# Substitutions in a minibinder against FlgB

The target is the flagellar basal body rod protein FlgB from Planctomycetota.

Target sequence: MGLSDTNVVLLSKLLDLTATKNKVIANNIANVNTPGYKKSDVSFEKELIKAVESKDIRKIQNLQESISVSNAKGTRKSGNNVDLDQELVSFYQMSDRHNIYLEILSQKFKGMIAAIQGK

Starting binder: MTELEKEIARAKKNIRVAGLILDTAEGVIKALKKQIKTAKDLYDLVKKGKKASVQALINYLEGLLKTFEDIYETTLKAYKRWKKLLKKLEKEAQ

Computed backbone of the complex, before any changes:
Amino acid sequence: MGLSDTNVVLLSKLLDLTATKNKVIANNIANVNTPGYKKSDVSFEKELIKAVESKDIRKIQNLQESISVSNAKGTRKSGNNVDLDQELVSFYQMSDRHNIYLEILSQKFKGMIAAIQGK
Amino acid sequence: MTELEKEIARAKKNIRVAGLILDTAEGVIKALKKQIKTAKDLYDLVKKGKKASVQALINYLEGLLKTFEDIYETTLKAYKRWKKLLKKLEKEAQ
């Protein structure tokens, strides 16, 4: 038992990635009125798919997200490219995914507890 | 719409969105606290040789909780800043 189970490692990585993306989104939203601000994006899906397809647990554990400044064209005269509605939708989506992954991890914990108790 | 009226509208939207983010982050924080409690229950049940592994998992979950607490705090600071701004703008519009 512990973090060496492949499913636990994958869920843990997904929790980290979604939490990191939400932190970046919150920072983008906090800067919606900052002149010249360019939002940051978090990318991890392609690298996650490659790591999972390799079936190498070490590649999943060592996966690094990419954080980059977005060149997306904004509509504001200030040069700020934050779209508040888009960031809010993204925050909801990542928060929902985070909670789903957390619930799956909870079921693994409950299963381990039941096994220890002989149930 | 005047420039002042546009600024008021933007401040109001910023406040509303920040409020929604705060509510959502609070939900994630509550879910994490529940999971940490479950992990601590597991810690009490495992054999002595496995307690270090379960403690590492608890520490990991507490790190995630801190991340969402930081999200909440960052958003709350922006929320308060925009409420103060809105009050100033509405006074200017009188």

All structures and binding outcomes here are computed predictions, not measurements.

## Round 1: Asn14 to Phe, Val17 to Met, Ala31 to Tyr, Ile71 to Thr

The variant scores below the starting binder, which remains the baseline. In that baseline, binder Val17 touches target Leu84 and Leu88, and binder Ile71 rests against target Asn22, Lys23, Ala26 and Phe91. A smaller, polar threonine may weaken that packing, but the variant has no reliable pose and no single substitution can be blamed.

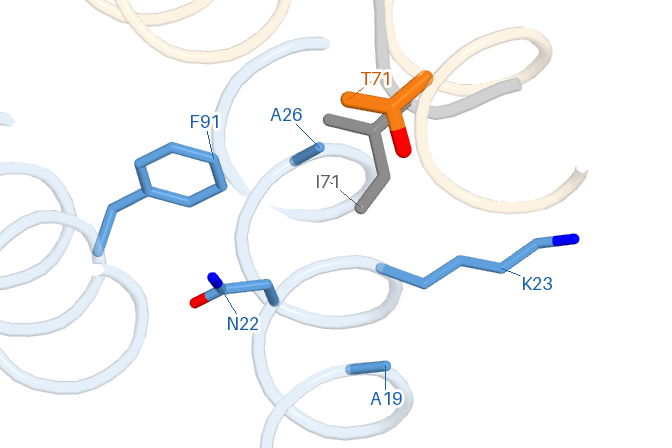
Ile71 to Thr, overlaid on the earlier pose near target Asn22, Lys23, Ala26 and Phe91, with the old side chain gray, the new one orange and target residues blue. In every panel, a dashed line is a polar contact in that particular model; a bond that most other predictions lack is treated as absent in the text.

## Round 2: Asn14 to Phe, Leu64 to Thr

This pair scores far below the baseline and is dropped. Binder Leu64 makes a hydrophobic contact with target Leu15 that threonine might not reach, while phenylalanine adds bulk where Asn14 only grazes the target. Without a dependable pose for the variant, both explanations are tentative.

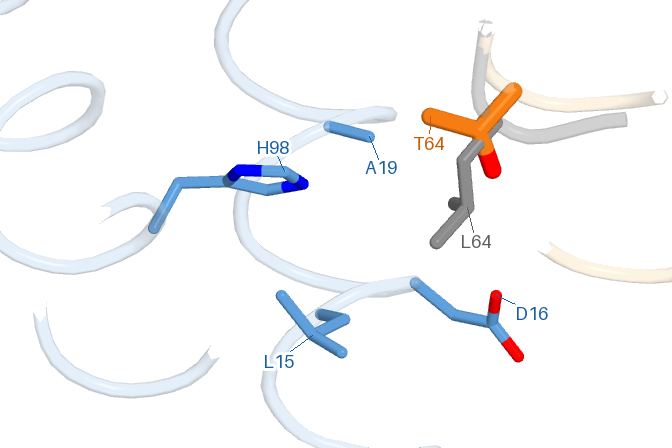
Leu64 to Thr, overlaid on the earlier pose near target Leu15, Asp16, Ala19 and His98.

## Round 3: Ile21 to Tyr, Leu42 to Ser, Phe68 to Leu, Arg81 to Val

These substitutions score far below the baseline and are discarded. They disturb three packing sites: binder Ile21 on target Ile29, Leu88 and Phe91, binder Leu42 on target Met112 and Ile113, and binder Phe68 on target Ala19 and His98. Valine also cannot make binder Arg81's hydrogen bond to the target's Ala30 backbone. No convincing pose emerges to distinguish these effects.

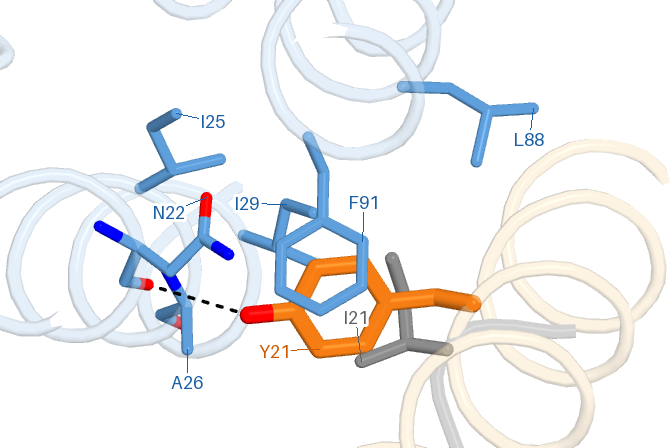
Ile21 to Tyr beside target Ile29, Leu88 and Phe91.

## Round 4: Leu61 to Ile

Scoring far above the baseline, this variant replaces it. Binder Leu61, in the second helix, lies against target Phe109, whereas Ile61 has no persistent target contact, so direct contacts do not explain the gain. Isoleucine branches closer to the backbone and may alter how the helices settle against the target.

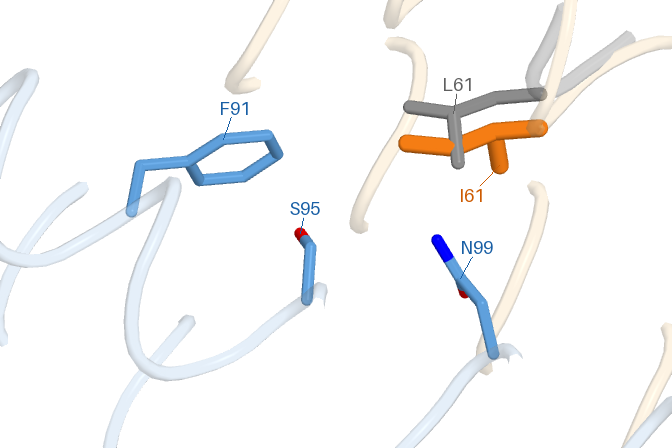
Leu61 to Ile near target Phe91, Ser95 and Asn99, with the old binder overlaid on the new pose.

## Round 5: Asn14 to Phe

On its own, this substitution scores far below the baseline and is rejected. Binder Asn14 has no lasting target contact, while Phe14 reaches target Val32 and Leu84. The added packing does not account for the loss, and shows that more contact need not improve predicted binding.

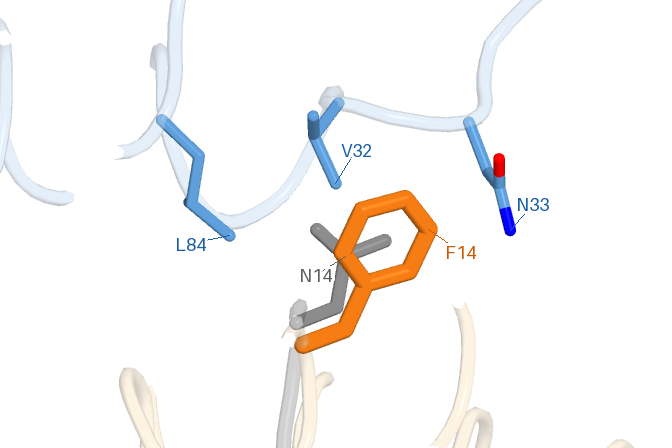
Asn14 to Phe near target Val32, Asn33 and Leu84, with the old binder overlaid on the new pose.

## Round 6: Ala31 to Ile, Leu45 to Ile

The pair scores above the baseline and is carried forward. Neither old residue holds a steady target contact. Now binder Ile31 meets target Leu15 and Asp16, and binder Ile45 meets target Ile29 and Ala30. The pose shifts, also bringing binder Val17, Thr24 and Gln35 against target Met112, Val8 and Ala19, respectively. Wider packing along the first helix plausibly explains the shared gain.

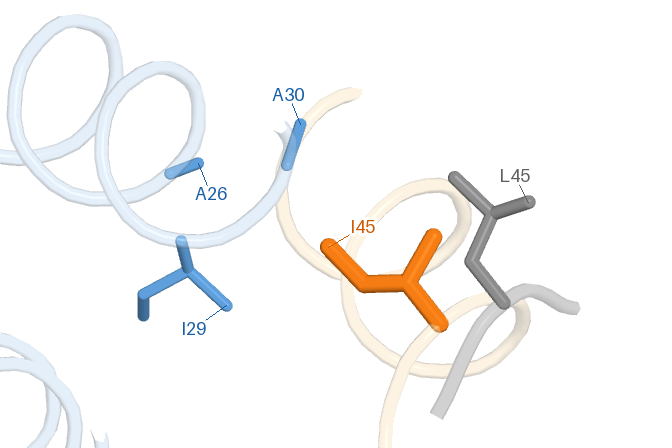
Leu45 to Ile near target Ala26, Ile29 and Ala30, with the old binder overlaid on the new pose.

## Round 7: Leu42 to Met, Val54 to Ala, Arg81 to Ala, Leu85 to Val

The result is about level with the baseline, which stays. Binder Met42 keeps leucine's contacts with target Ile29 and Phe91 and trades target Leu88 for Ala26, suggesting that either hydrophobic chain fits. The other three positions have little or no target contact. Binder Ser53 loses its hydrogen bond to target Tyr92 with no evident net cost.

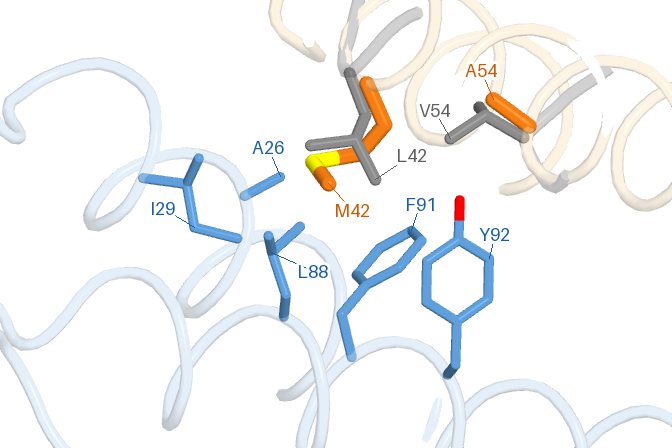
Leu42 to Met and Val54 to Ala with target Ala26, Ile29, Leu88, Phe91 and Tyr92.

## Round 8: Thr75 to Tyr

Tyrosine scores far below the baseline, so threonine stays. Binder Thr75 only brushes target Ile113, and the variant yields no trustworthy pose. The large ring may not fit in the space beside the target helix.

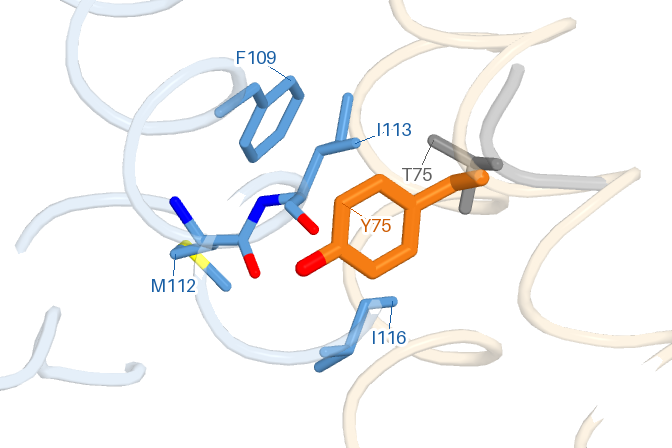
Thr75 to Tyr, overlaid on the earlier pose near target Phe109, Met112, Ile113 and Ile116.

## Round 9: Gln35 to Asn, Val46 to Ala

This variant scores below the baseline and is set aside. Binder Gln35 reaches target Ala19 and His98, while the shorter Asn35 touches target Phe91 instead. In the binder's loop, Ala46 loses valine's faint contact with target Leu88. The pose moves, separating binder Thr24, Ile31 and Ile45 from target Val8, Asp16 and Ile29, respectively, which may explain the decline.

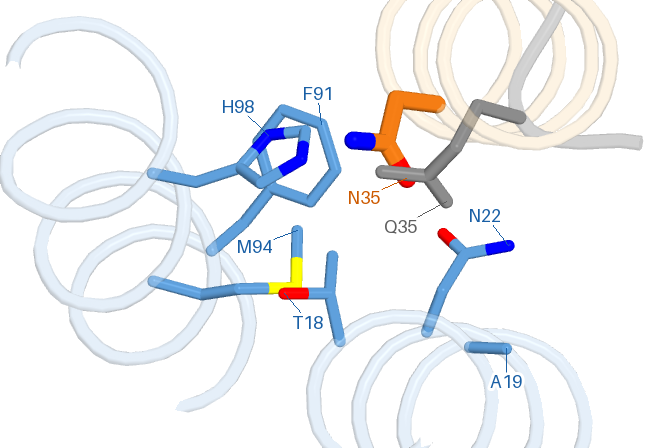
Gln35 to Asn among target Ala19, Asn22, Phe91 and His98.

## Round 10: Arg10 to Ile, Ser53 to Pro, Ile61 to Val, Thr67 to Pro

The variant roughly ties the baseline and is not kept. Binder Pro53 rests on target Tyr92 in place of serine's hydrogen bond, and the other three positions are peripheral. Salt bridges form from binder Arg16 to target Asp5 and from binder Lys50 to target Asp85. These may offset lost packing, including that of binder Leu64 on target Asn99 and Glu103.

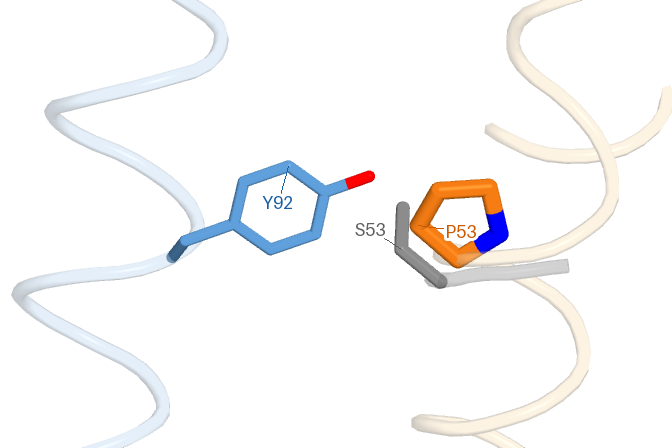
Ser53 to Pro beside target Tyr92.

## Round 11: Ile45 to Trp, Phe68 to Met

Together these score below the baseline, and neither is kept. Binder Phe68 spans target Leu102, Leu105, Ser106 and Phe109, but Met68 retains only Phe109. Binder Trp45 keeps target Ala30 and loses Ile29. The broad phenyl ring probably covers its patch better than methionine, though tryptophan's bulk could also be responsible.

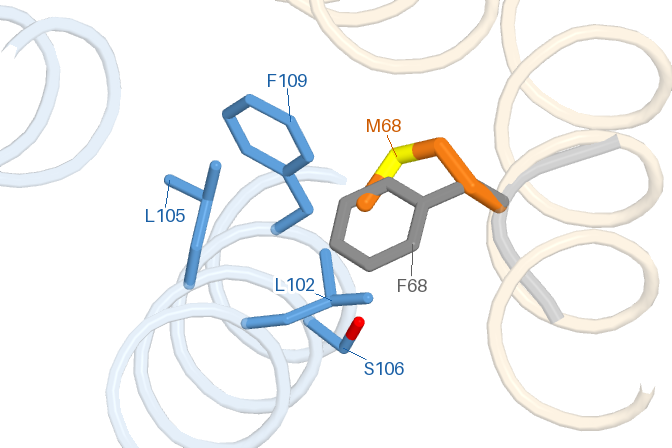
Phe68 to Met against target Leu102, Leu105, Ser106 and Phe109.

## Round 12: Arg81 to Tyr

This substitution scores about the same as the baseline, which is retained. Binder Arg81 just skims target Ile116, Gln117 and Lys119, and tyrosine makes no stable contact. The position appears to contribute little in this pose.

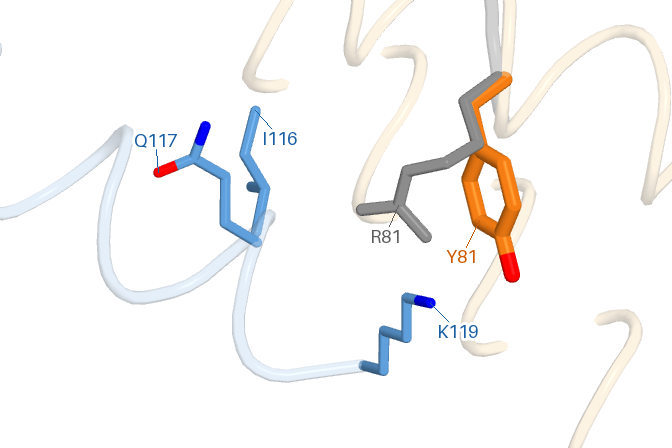
Arg81 to Tyr near target Ile116, Gln117 and Lys119.

## Round 13: Ala25 to Met

Methionine scores far below the baseline and is rejected. Binder Ala25 lies at the edge of target Phe109, whereas Met25 contacts target Phe91 in a different pose. The longer side chain may be too large for the baseline arrangement.

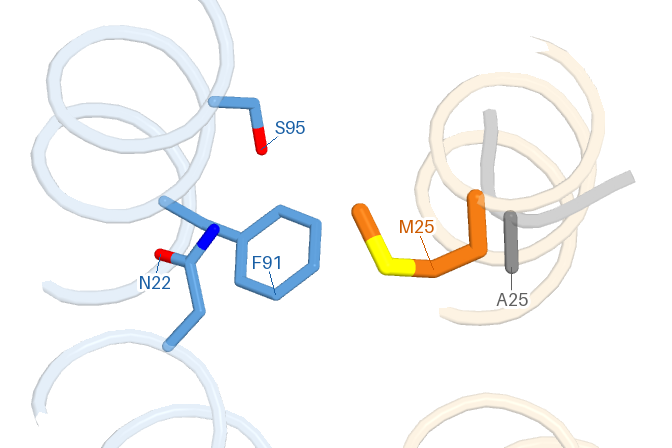
Ala25 to Met near target Asn22, Phe91 and Ser95, with the old binder overlaid on the new pose.

## Round 14: Tyr60 to Phe

There is little to separate this variant from the baseline, and tyrosine stays. Binder Phe60 still leans on target Asn99 but lacks the hydroxyl that hydrogen-bonds to target Glu103. That bond seems dispensable, perhaps because water can replace it.

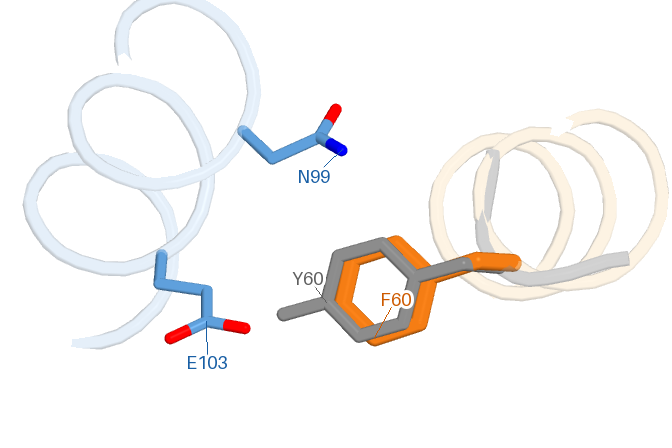
Tyr60 to Phe beside target Asn99 and Glu103.

## Round 15: Lys13 to His, Leu32 to Ile, Ala39 to Thr, Val54 to Ile

The combination scores above the baseline and takes its place. Binder Thr39 and Ile54, each larger than its predecessor, turn marginal contacts into packing on target Phe91 and Tyr92, respectively. Binder Ile32 keeps target Leu102, and position 13 stays clear of the target. Elsewhere, binder Lys50 gains target Leu88 and binder Gln35 loses target Ala19. A snugger fit against the two rings is a plausible cause, though no substitution is isolated.

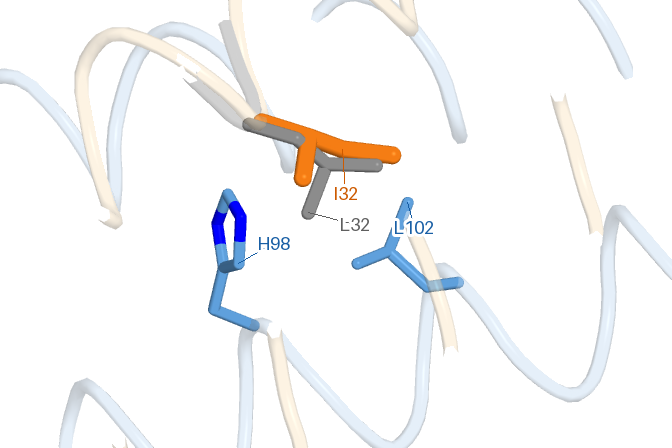
Leu32 to Ile beside target His98 and Leu102.

## Round 16: Ile21 to Val, Ile45 to Ala

The pair scores on a par with the baseline and is not adopted. Binder Val21 preserves isoleucine's contacts with target Phe109 and Met112, while binder Ala45 keeps target Ala30 but loses Ile29. Both sites seem to tolerate smaller nonpolar residues, so losing Ile29 alone is unlikely to explain round 11.

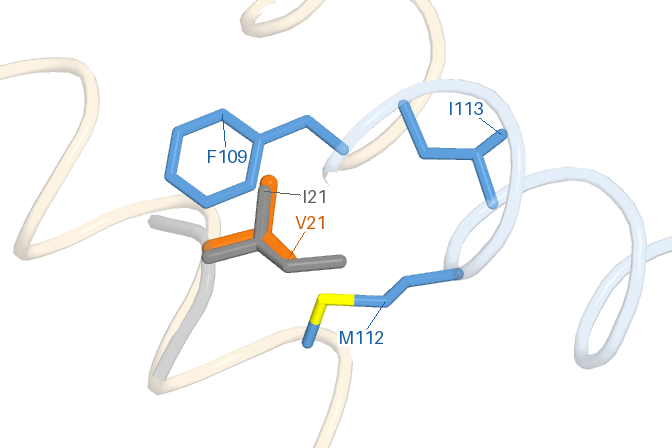
Ile21 to Val near target Phe109, Met112 and Ile113.

## Round 17: Arg10 to Gln

The variant comes out about even, leaving the baseline in place. Binder Arg10 touches target Lys119 and hydrogen-bonds to its backbone. Glutamine does neither, and binder Trp82 also loses its packing there. Contacts with this probably flexible terminus appear to matter little.

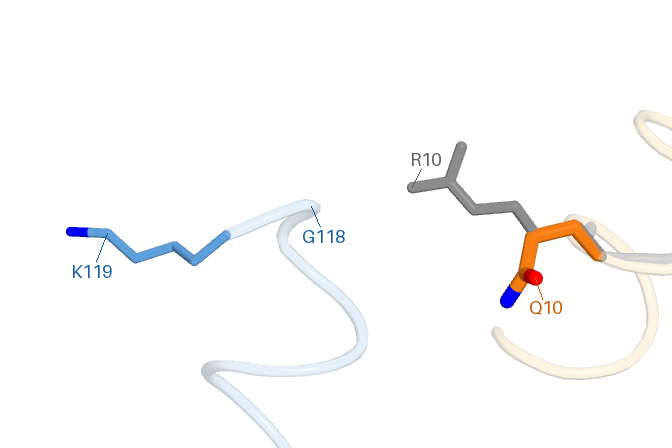
Arg10 to Gln near target Gly118 and Lys119.

## The final design and what FlgB asks of a binder

The best design is the round 15 variant, which scores far above the start and has a confidently predicted interface. It carries Lys13 to His, Ala31 to Ile, Leu32 to Ile, Ala39 to Thr, Leu45 to Ile, Val54 to Ile and Leu61 to Ile.

Final binder: MTELEKEIARAKHNIRVAGLILDTAEGVIKIIKKQIKTTKDLYDIVKKGKKASIQALINYIEGLLKTFEDIYETTLKAYKRWKKLLKKLEKEAQ

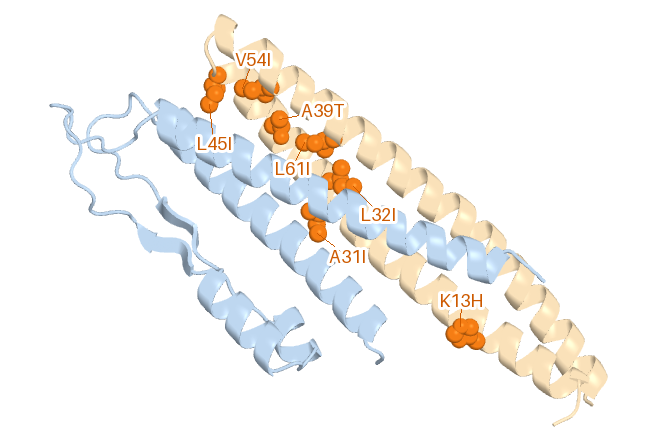
The final complex, with the target pale blue, the binder pale orange and side chains that differ from the start as orange spheres.

The predictions favor two helices presenting mostly nonpolar side chains. On the first, binder Val17 and Ile21 cover target Met112, Ile31 meets target Leu15, and Ile32 meets target Leu102. Around target Phe91 and Tyr92, the favored set is modest in size: binder Thr39, Leu42 or Met42, Ile54 and Leu57. On the second helix, binder Leu64, Phe68 and Ile71 cover the target stretch from Asn99 to Ile113, with a broad ring apparently preferred at 68. A branched residue at binder position 61 is favored despite little direct contact, and glutamine's reach seems useful at 35.

The hydrogen bonds from binder Arg10, Ser53 and Tyr60 look optional. The predictions most clearly disfavor bulk where the binder has small residues close to the target: phenylalanine at 14, methionine at 25 and tyrosine at 75.